Engineer: The target is ClpS 2, an adapter protein of the ATP-dependent Clp protease from Sinorhizobium, and the binder is an antibody Fv.

Target sequence: MSDNDVAAKRLTKPKLERPKLYKVLLVNDDFTPREFVVMVLKAVFRMSEEAGYRVMMTAHKMGISVVVVCAKDVAETKAKEATDLGKEAGFPLLFTAEPEE

Starting design: VH: QVQLVESGGGVVQPGRSLRLSCAASGFTFSSYNMHWVRQAPGKGLEWVAVISNNGDFTYSVDSVKGRFTISRDNSKNTLFLQMNSLRAEDTAVYYCAKASLPSGNPAAMDVWGQGTTVTVSS VL: QSVLTQPPSVSAAPGQKVTISCSGSSSNIGRDEVSWYQQLPGTAPKLLIYDDDERPSGIPDRFSGSKSGTSTTLGITGLQTGDEADYYCGTRDYSSADVVFGGGTKLTVL

Modelled complex:
């Protein structure tokens, strides 16, 4: 068995694994003004007004809405950033991050 | 049966305080957001304040911010409105009202009390 | 002036139909669900309609709600003398957590 065959298999091990993706979820609440929710979606997640409104309305109707799917560290950082904006403004706004399957 | 009963209204001079209570029965009080709504004599409804089911979050109309405080005691199934620095324009019947769902549309209030009258006059 | 505009009064004979309008804006009715309330003389308000057009249990189907754009309408058919009351629309403000009501409409059944 050549070193190239063994090296090729060993080289594929960690670099070829797909990174686990995470969903950022907007959790509905009865108190945060809808306009504020849309402003956070625009500021933290770079959404357009229209996209932010649809995400907010989905959370209103279904209880939660998927905001974005991304790498774990990014999802957790943005979920915390968005939640902290709500906390600073005195609202119970909540974004969470969880694995996509 | 679901029931809300307000108390604590009365006649007071401007600048004084009153504390309203609303006793709840017939439902799981701690599961629902609660509201105060007032109605001046011969006038329409004016929403005053809301409190979340666990009491952690409150909101009130601008005209009462800093003067009125909504609170609840879930162990006693009681909603409160502390009214400080009362003004003549606060004269109204004060209703407590239950949100129609455990969490949901805060503008939908399915059970109302009979009201308690607050009169602020010199 | 109320944020939500209702006619001050309407009237009709028993057995007839009336509609009560409620006009708002894109910052309330246009972006939030509407409720309707009946207040019989000397009593507390009673929920008639929620989520624009849904009836709570016990509300007869002769009461109906509809919404178009920034306006909503309460319809009452088969009018009875017991329907004589004040009627209020209500909704949530888009930019705050506030609940807002219309000024109310007095229904007289002749």
């Amino acid at each position: 068995m050549s070193d190239n065959d063994v090296a090729a298999k060993r080289l594929t091990k960690p670099k070829l694994e797909r990174p686990k993706l995470y969903k950022v979820l907007l959790v509905n609440d009865d108190f945060t003004p809808r306009e504020f929710v849309v402003m956070v979606l625009k500021a933290v997640f770079r959404m357009s007004e229209e996209a932010g409104y649809r995400v907010m309305m989905t959370a209103h109707k279904m209880g939660i809405s998927v905001v974005v799917v991304c790498a774990k560290d990014v999802a957790e950082t943005k979920a915390k950033e968005a939640t902290d904006l709500g906390k600073e403004a005195g609202f119970p706004l909540l974004f969470t991050a969880e694995p996509e399957e | 049966q679901v029931q809300l009963v307000e108390s604590g209204g009365g006649v007071v001079q401007p600048g004084r305080s009153l504390r309203l209570s609303c006793a709840a029965s017939g439902f799981t009080f701690s599961s629902y957001n609660m509201h105060w709504v007032r109605q001046a004599p011969g006038k329409g409804l004016e929403w005053v304040a809301v409190i979340s089911n666990n009491g952690d979050f409150t909101y009130s109309v601008d005209s009462v911010k800093g003067r009125f405080t909504i609170s609840r005691d879930n162990s006693k199934n009681t909603l409160f409105l502390q009214m400080n620095s009362l003004r003549a324009e606060d004269t109204a019947v004060y209703y407590c009202a239950k949100a129609s769902l455990p969490s949901g549309n805060p503008a939908a209030m399915d059970v109302w009390g009979q009201g308690t009258t607050v009169t602020v006059s010199s | 002036q109320s944020v939500l505009t209702q006619p001050p009064s309407v009237s009709a004979a028993p057995g007839q139909k009336v509609t009560i309008s409620c006009s708002g804006s894109s910052s309330n009715i246009g972006r939030d669900e509407v409720s309707w309330y009946q207040q019989l003389p000397g009593t507390a308000p009673k929920l008639l309609i929620y989520d624009d057009d849904e009836r709570p249990s016990g509300i007869p189907d002769r009461f109906s709600g509809s919404k178009s754009g920034t306006s909503t309408t309460l319809g009452i058919t088969g009018l009875q003398t017991g329907d004589e009351a004040d009627y209020y629309c209500g909704t949530r403000d888009y930019s705050s957590a506030d609940v807002v009501f219309g000024g109310g409409t007095k229904l007289t059944v002749l």

What is the site like?

Analyst: A target loop carrying Asp30, Phe31, Thr32 and Pro33 lies beside another carrying Phe91 and Pro92. Helices contribute Arg34, Glu35, Tyr53 and His60. I mark binder residues VH or VL and leave target residues unprefixed, numbering each chain sequentially rather than by an antibody scheme. All structures and effects on binding here are computed predictions, with no laboratory measurement behind them.

Engineer: What happens with VH N33V and VH Y59M together?

Analyst: That variant comes out far behind the start in the prediction. VH Asn33 normally hydrogen-bonds to Asp30 and rests against Phe31, while VH Tyr59 contacts Phe31 and Phe91. The variant cannot be placed reliably on the target, and neither edit can be singled out. The start remains the running best.

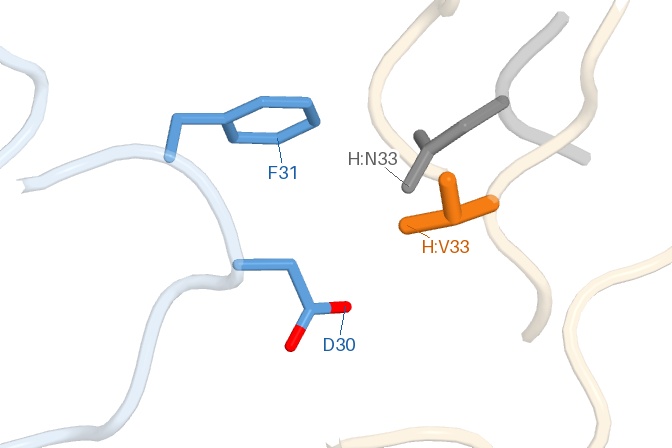
VH N33V beside target Asp30 and Phe31, with the old side chain gray, the new one orange and target residues blue. Dashes in these pictures mark polar contacts in a single prediction; only those that persist from model to model count as bonds in the text.

Engineer: And VH P106L with VL A97L?

Analyst: The pair comes out far ahead in the prediction and becomes the running best. VH Pro106 only grazes Asp30, whereas leucine there packs against Asp30 and Phe31. VL Ala97 contacts Phe31 alone, and its replacement also reaches Thr32 and Pro33. The larger nonpolar side chains probably cover this loop more fully, though the credit cannot be divided.

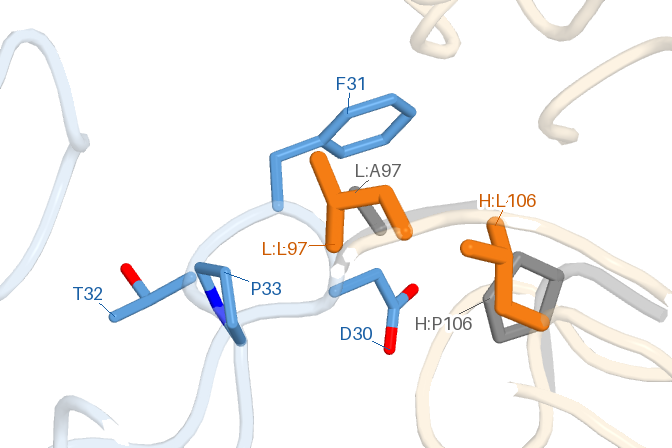
VL A97L and VH P106L with target Asp30, Phe31, Thr32 and Pro33.

Engineer: What does VL D32E do on that background?

Analyst: It comes out ahead in the prediction, so it joins both leucines in the running best. Either acid lies against Arg34 and forms a salt bridge with it; glutamate's extra methylene may allow better geometry. Nearby, VL Arg92 no longer sits close to the like-charged Arg34, and VL Ser95 trades packing against Glu35 for a hydrogen bond.

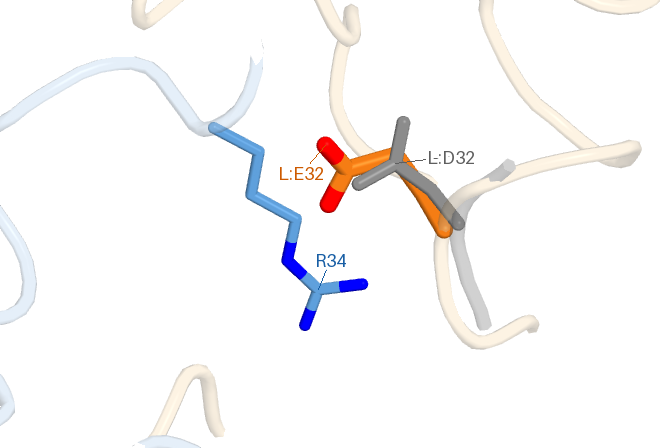
VL D32E beside target Arg34.

Engineer: How about VL Y94R?

Analyst: In the prediction it falls far behind, and tyrosine stays. VL Tyr94 makes backbone-to-backbone hydrogen bonds with Arg34 and Glu35 and packs against both, as well as Tyr53. The arginine variant has no dependable pose. Plausibly, it suffers from losing the ring and adding positive charge near Arg34.

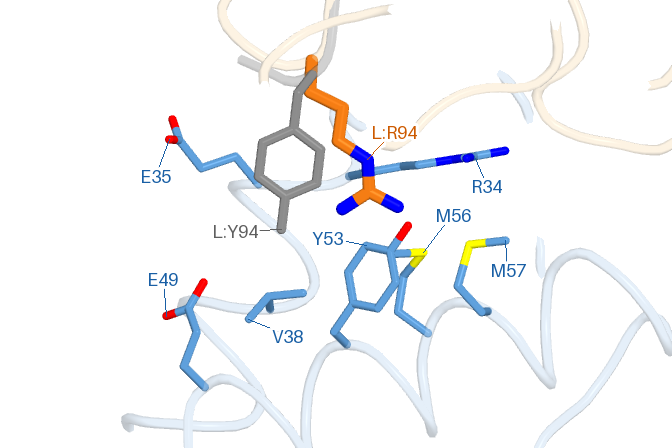
VL Y94R laid onto the earlier design's pose, with target residues including Arg34, Glu35 and Tyr53.

Engineer: Next door, what about VL S95H?

Analyst: It comes out about level with the running best, which keeps serine. Histidine preserves the hydrogen bond to Glu35 and adds packing there, but VL Tyr94 loses its backbone bond to Arg34. The gain and loss may cancel.

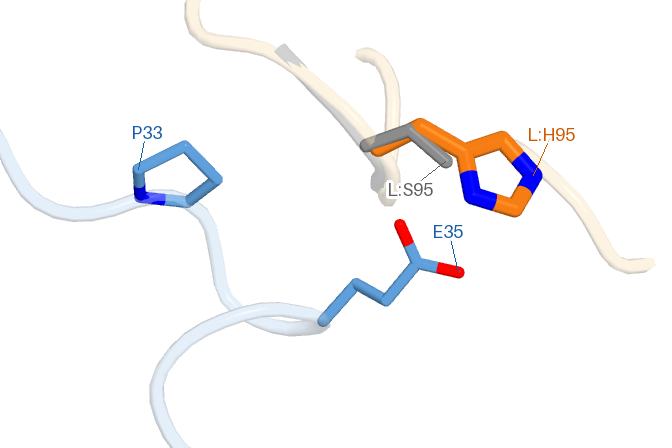
VL S95H near target Pro33 and Glu35.

Engineer: How do VH F57L and VH L106T fare?

Analyst: They land far behind in the prediction, and neither is kept. VH Phe57 spans Phe31, Phe91 and Pro92, while leucine misses Phe91. VH Leu106, which only brushes Asp30 in the running best, gives way to a threonine with no consistent contact. The bond from VL Ser95 to Glu35 also disappears. Either edit could be responsible.

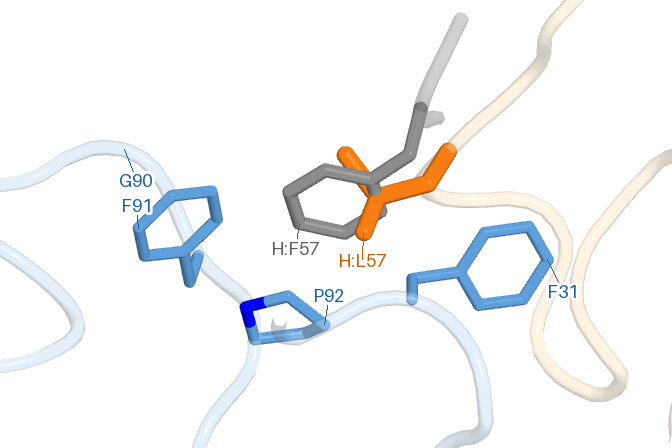
VH F57L among target Phe31, Gly90, Phe91 and Pro92.

Engineer: What about VL S95Q with VL S96M?

Analyst: The prediction puts this pair far behind, so both serines stay. Glutamine at VL 95 retains the hydrogen bond to Glu35 and adds packing, and VL 96 merely skims Pro33 as either serine or methionine. These contacts do not explain the drop.

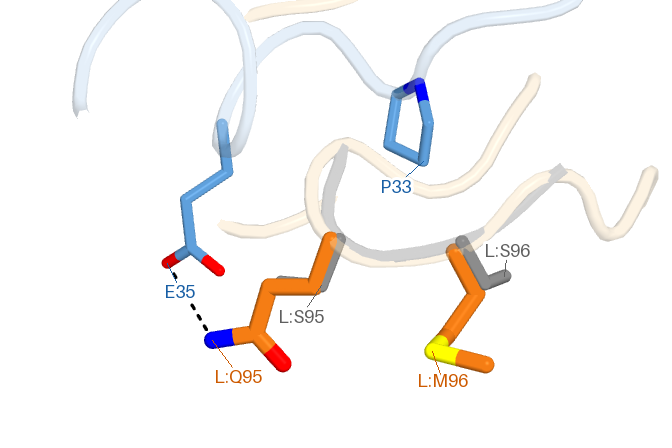
VL S95Q and VL S96M near target Pro33 and Glu35.

Engineer: And VL S95M alone?

Analyst: It too comes out far behind and is dropped. Methionine lies against Glu35 without serine's hydrogen bond. Leaving that carboxylate with a nonpolar neighbour may contribute, although the preceding pair shows that keeping the bond is no guarantee.

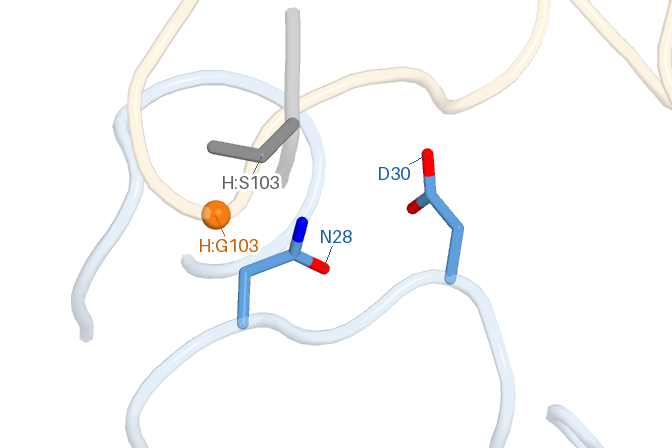
VL S95M is not drawn here; the view shows VH S103G near target Asn28 and Asp30.

Engineer: What happens with VH S103G and VL R92L?

Analyst: Together they come out far behind in the prediction, and the running best stands. VH Ser103 hardly meets Asp30, whereas VL Arg92 hydrogen-bonds to that residue's backbone. No trustworthy pose emerges for the variant. Leucine's side chain cannot donate that bond, and glycine may loosen CDR-H3, but the effects cannot be separated.

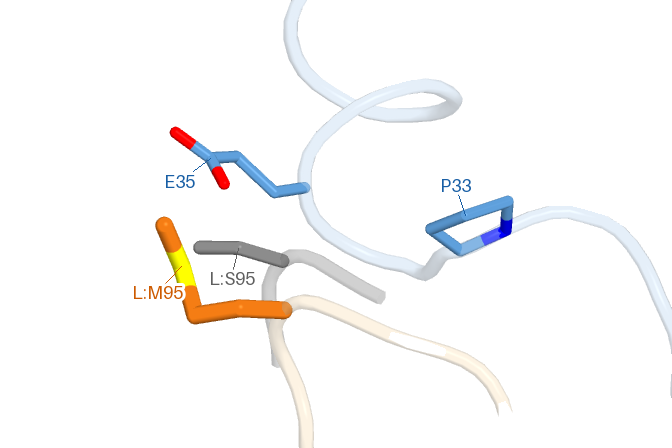
For comparison, the separate edit VL S95M near target Pro33 and Glu35.

Engineer: What does VL L97Q do?

Analyst: Glutamine ends up far behind leucine in the prediction and is not adopted. VL Leu97 lies across Phe31, Thr32 and Pro33, while the variant's placement is too uncertain to describe. A polar amide is probably a poor match for that largely nonpolar surface.

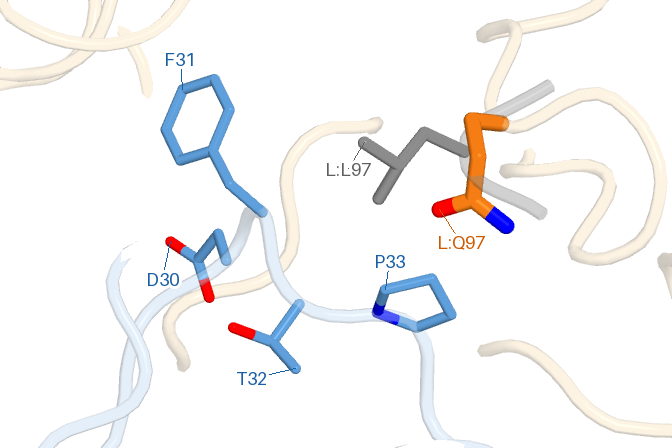
VL L97Q with target Asp30, Phe31, Thr32 and Pro33.

Engineer: And VL L97F?

Analyst: That also comes out far behind, leaving leucine in place. Phenylalanine keeps the same partners and reaches Phe91, and VH Tyr59 gains contact with Phe31. Those additions do not account for the result. The rigid ring may simply fit less comfortably than leucine.

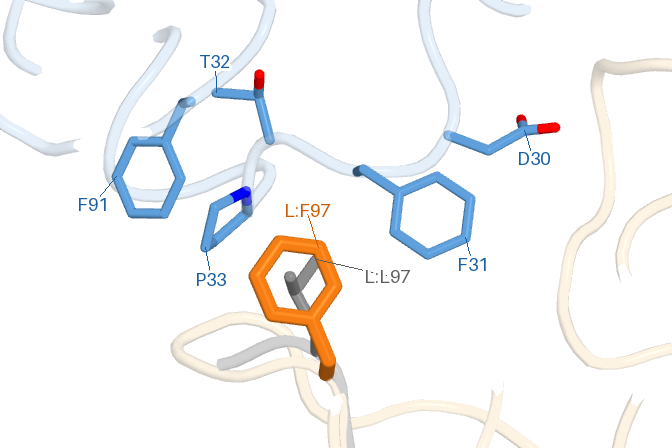
VL L97F with target Asp30 through Pro33, and Phe91.

Engineer: How does VH S52G with VH L106I compare?

Analyst: It is far behind the running best in the prediction, so neither edit carries forward. VH Ser52 packs against Phe31, which glycine scarcely reaches. At VH 106, leucine grazes Asp30, and isoleucine grazes Asp30 and Phe31. Elsewhere, VL Arg31 loses its backbone bond to Arg34, VL Arg92 its bond to Asp30, and VL Leu97 its contact with Thr32. The pair appears to disturb how both chains sit.

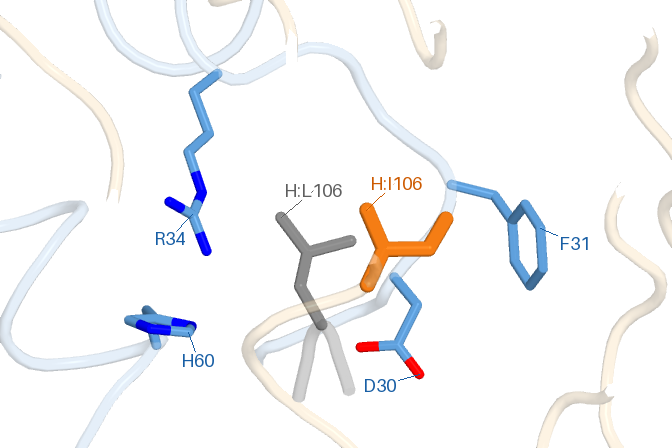
VH L106I with target Asp30, Phe31, Arg34 and His60.

Engineer: What if VH F57L is paired with VL S95K?

Analyst: That variant comes out behind in the prediction and is set aside. Leucine again misses Phe91, lysine touches Glu35 without serine's hydrogen bond, and VL Arg31 loses its backbone bond to Arg34. Despite their opposite charges, no salt bridge appears between the lysine and Glu35. Each edit's share is unclear.

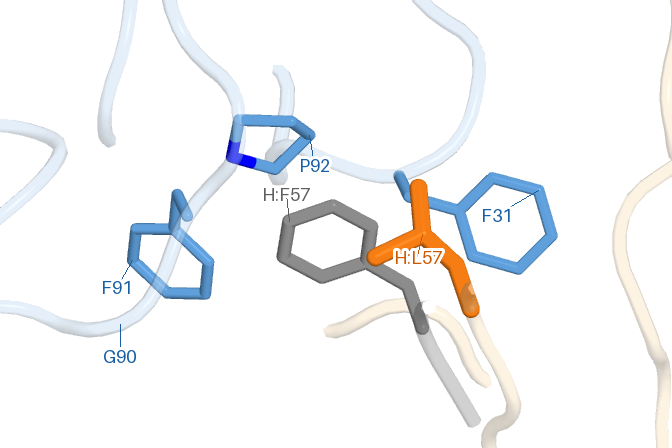
VH F57L beside target Phe31, Gly90, Phe91 and Pro92.

Engineer: What about VH N33Y?

Analyst: Tyrosine falls far behind in the prediction, so asparagine stays. The ring contacts Asp29 and Phe31 but gives up the hydrogen bond to Asp30. VH Ser52 also loses Phe31, VH Phe57 loses Phe91, and VL Leu97 loses Thr32, suggesting that the added bulk displaces other parts of the interface.

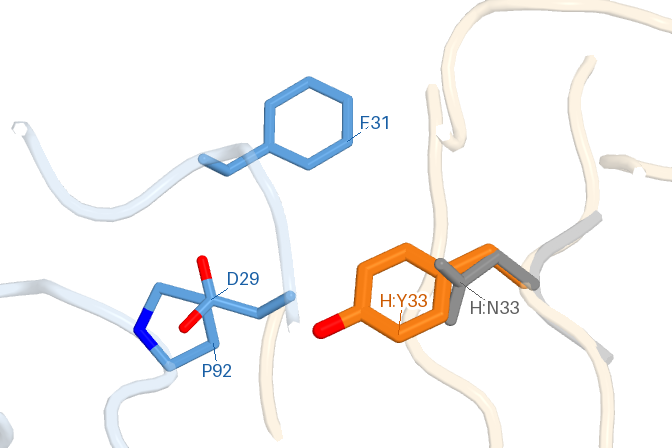
VH N33Y with target Asp29, Phe31 and Pro92, the old binder laid onto the new pose.

Engineer: How does VL R31E fare?

Analyst: The prediction places it far behind, and arginine is retained. Glutamate keeps the backbone bond to Arg34, adds a salt bridge to it, and replaces packing against Tyr53 with a hydrogen bond. VH Phe57 and VH Tyr59 gain contacts too. However, VL Glu32 stops packing against Arg34, and VL Glu33 loses both its Arg34 salt bridge and its His60 packing. The new acid may compete with those already serving Arg34.

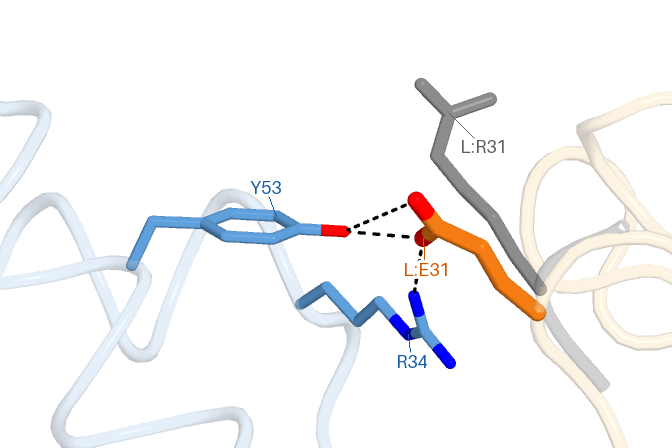
VL R31E with target Arg34 and Tyr53, the old binder laid onto the new pose.

Engineer: And VH N33L?

Analyst: It comes out behind the running best and is not kept. Leucine rests against Asp30 and Phe31 but cannot make asparagine's hydrogen bond. A sizeable nonpolar group pressed against an acid is a plausible cost.

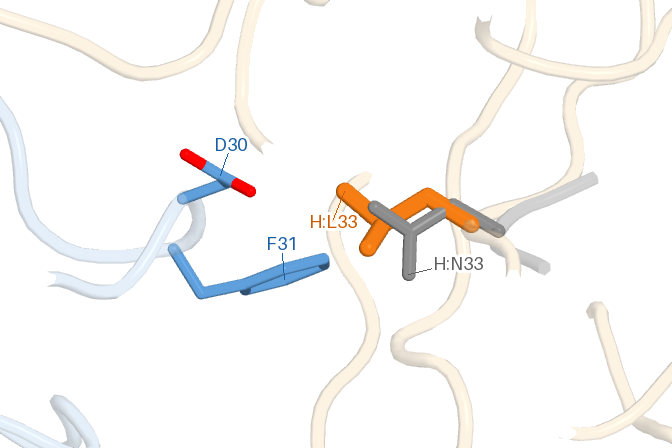
VH N33L beside target Asp30 and Phe31.

Engineer: What happens with VH N33A and VH F57Y?

Analyst: They come out roughly even in the prediction, leaving the running best unchanged. Alanine keeps the Phe31 contact without bonding to Asp30, and tyrosine covers Phe31, Phe91 and Pro92 as phenylalanine does. The Asp30 bond may be dispensable when the replacement is small, or the tyrosine may offset its loss.

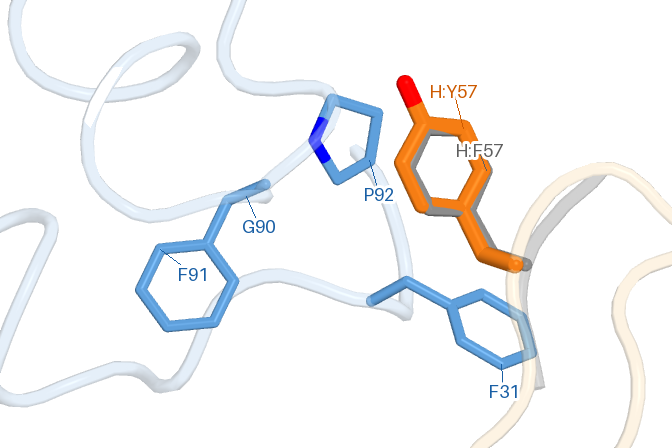
VH F57Y among target Phe31, Gly90, Phe91 and Pro92.

Engineer: How about VH N33W with VL S95K?

Analyst: This pair comes out far behind in the prediction, and neither edit is adopted. Tryptophan contacts Asp29, Phe31 and Pro92 without the Asp30 bond, while lysine loses serine's bond to Glu35 and finds no stable partner. The binder shifts: VH Val50 and VH Ser52 leave Phe31 as VH Tyr59 and VL Arg92 engage it, and VL Arg31 trades Tyr53 for a salt bridge with Glu35. Crowding at VH 33 would fit the tyrosine result, though lysine may contribute.

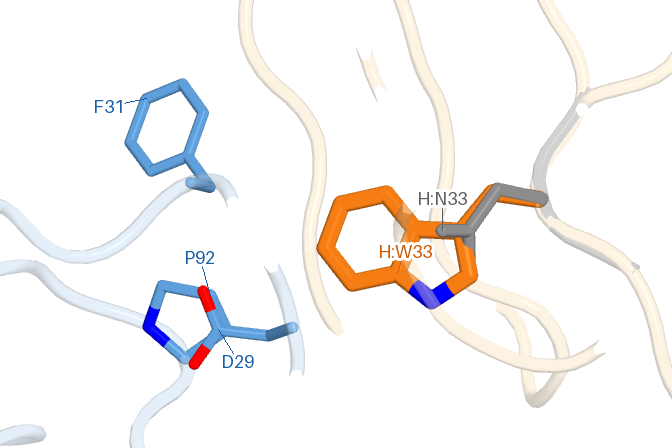
VH N33W with target Asp29, Phe31 and Pro92, the old binder laid onto the new pose.

Engineer: Which design is best overall?

Analyst: The one carrying VH P106L, VL A97L and VL D32E. It comes out far ahead of the start in the prediction, with a confidently modelled interface.

Final design: VH: QVQLVESGGGVVQPGRSLRLSCAASGFTFSSYNMHWVRQAPGKGLEWVAVISNNGDFTYSVDSVKGRFTISRDNSKNTLFLQMNSLRAEDTAVYYCAKASLPSGNLAAMDVWGQGTTVTVSS VL: QSVLTQPPSVSAAPGQKVTISCSGSSSNIGREEVSWYQQLPGTAPKLLIYDDDERPSGIPDRFSGSKSGTSTTLGITGLQTGDEADYYCGTRDYSSLDVVFGGGTKLTVL

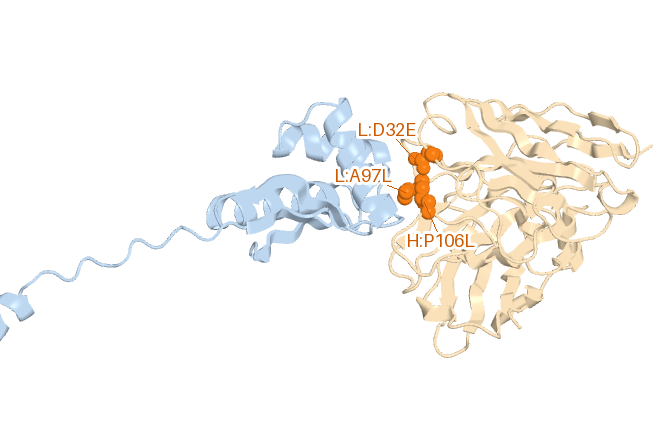
The whole final complex, with the target pale blue, the binder pale orange and side chains that differ from the start as orange spheres.

Engineer: So what does this target want from a binder?

Analyst: The predictions favor a close fit around Phe31, supplied by VH Asn33, VH Val50, VH Ser52, VH Phe57 and VL Leu97. They favor an aromatic ring at VH 57 that reaches Phe91 and Pro92, and leucine at VL 97 over glutamine or phenylalanine. Leucine at VH 106 belongs to the preferred combination, though its contact is light and its contribution is never isolated. Asp30 takes hydrogen bonds from VH Asn33 and, through its backbone, VL Arg92. VH 33 is best kept compact, avoiding leucine and large rings.

On the helical side, the predictions favor glutamates at VL 32 and VL 33 for Arg34, with the latter also engaging His60. VL Tyr94 and VL Arg31 supply backbone bonds and cover Tyr53, while serine or histidine at VL 95 bonds to Glu35. They disfavor arginine at VL 94, methionine at VL 95 and another glutamate at VL 31. Throughout, they tend to favor side chains that fit while preserving their neighbours' interactions, and extra contacts alone do not ensure better predicted binding.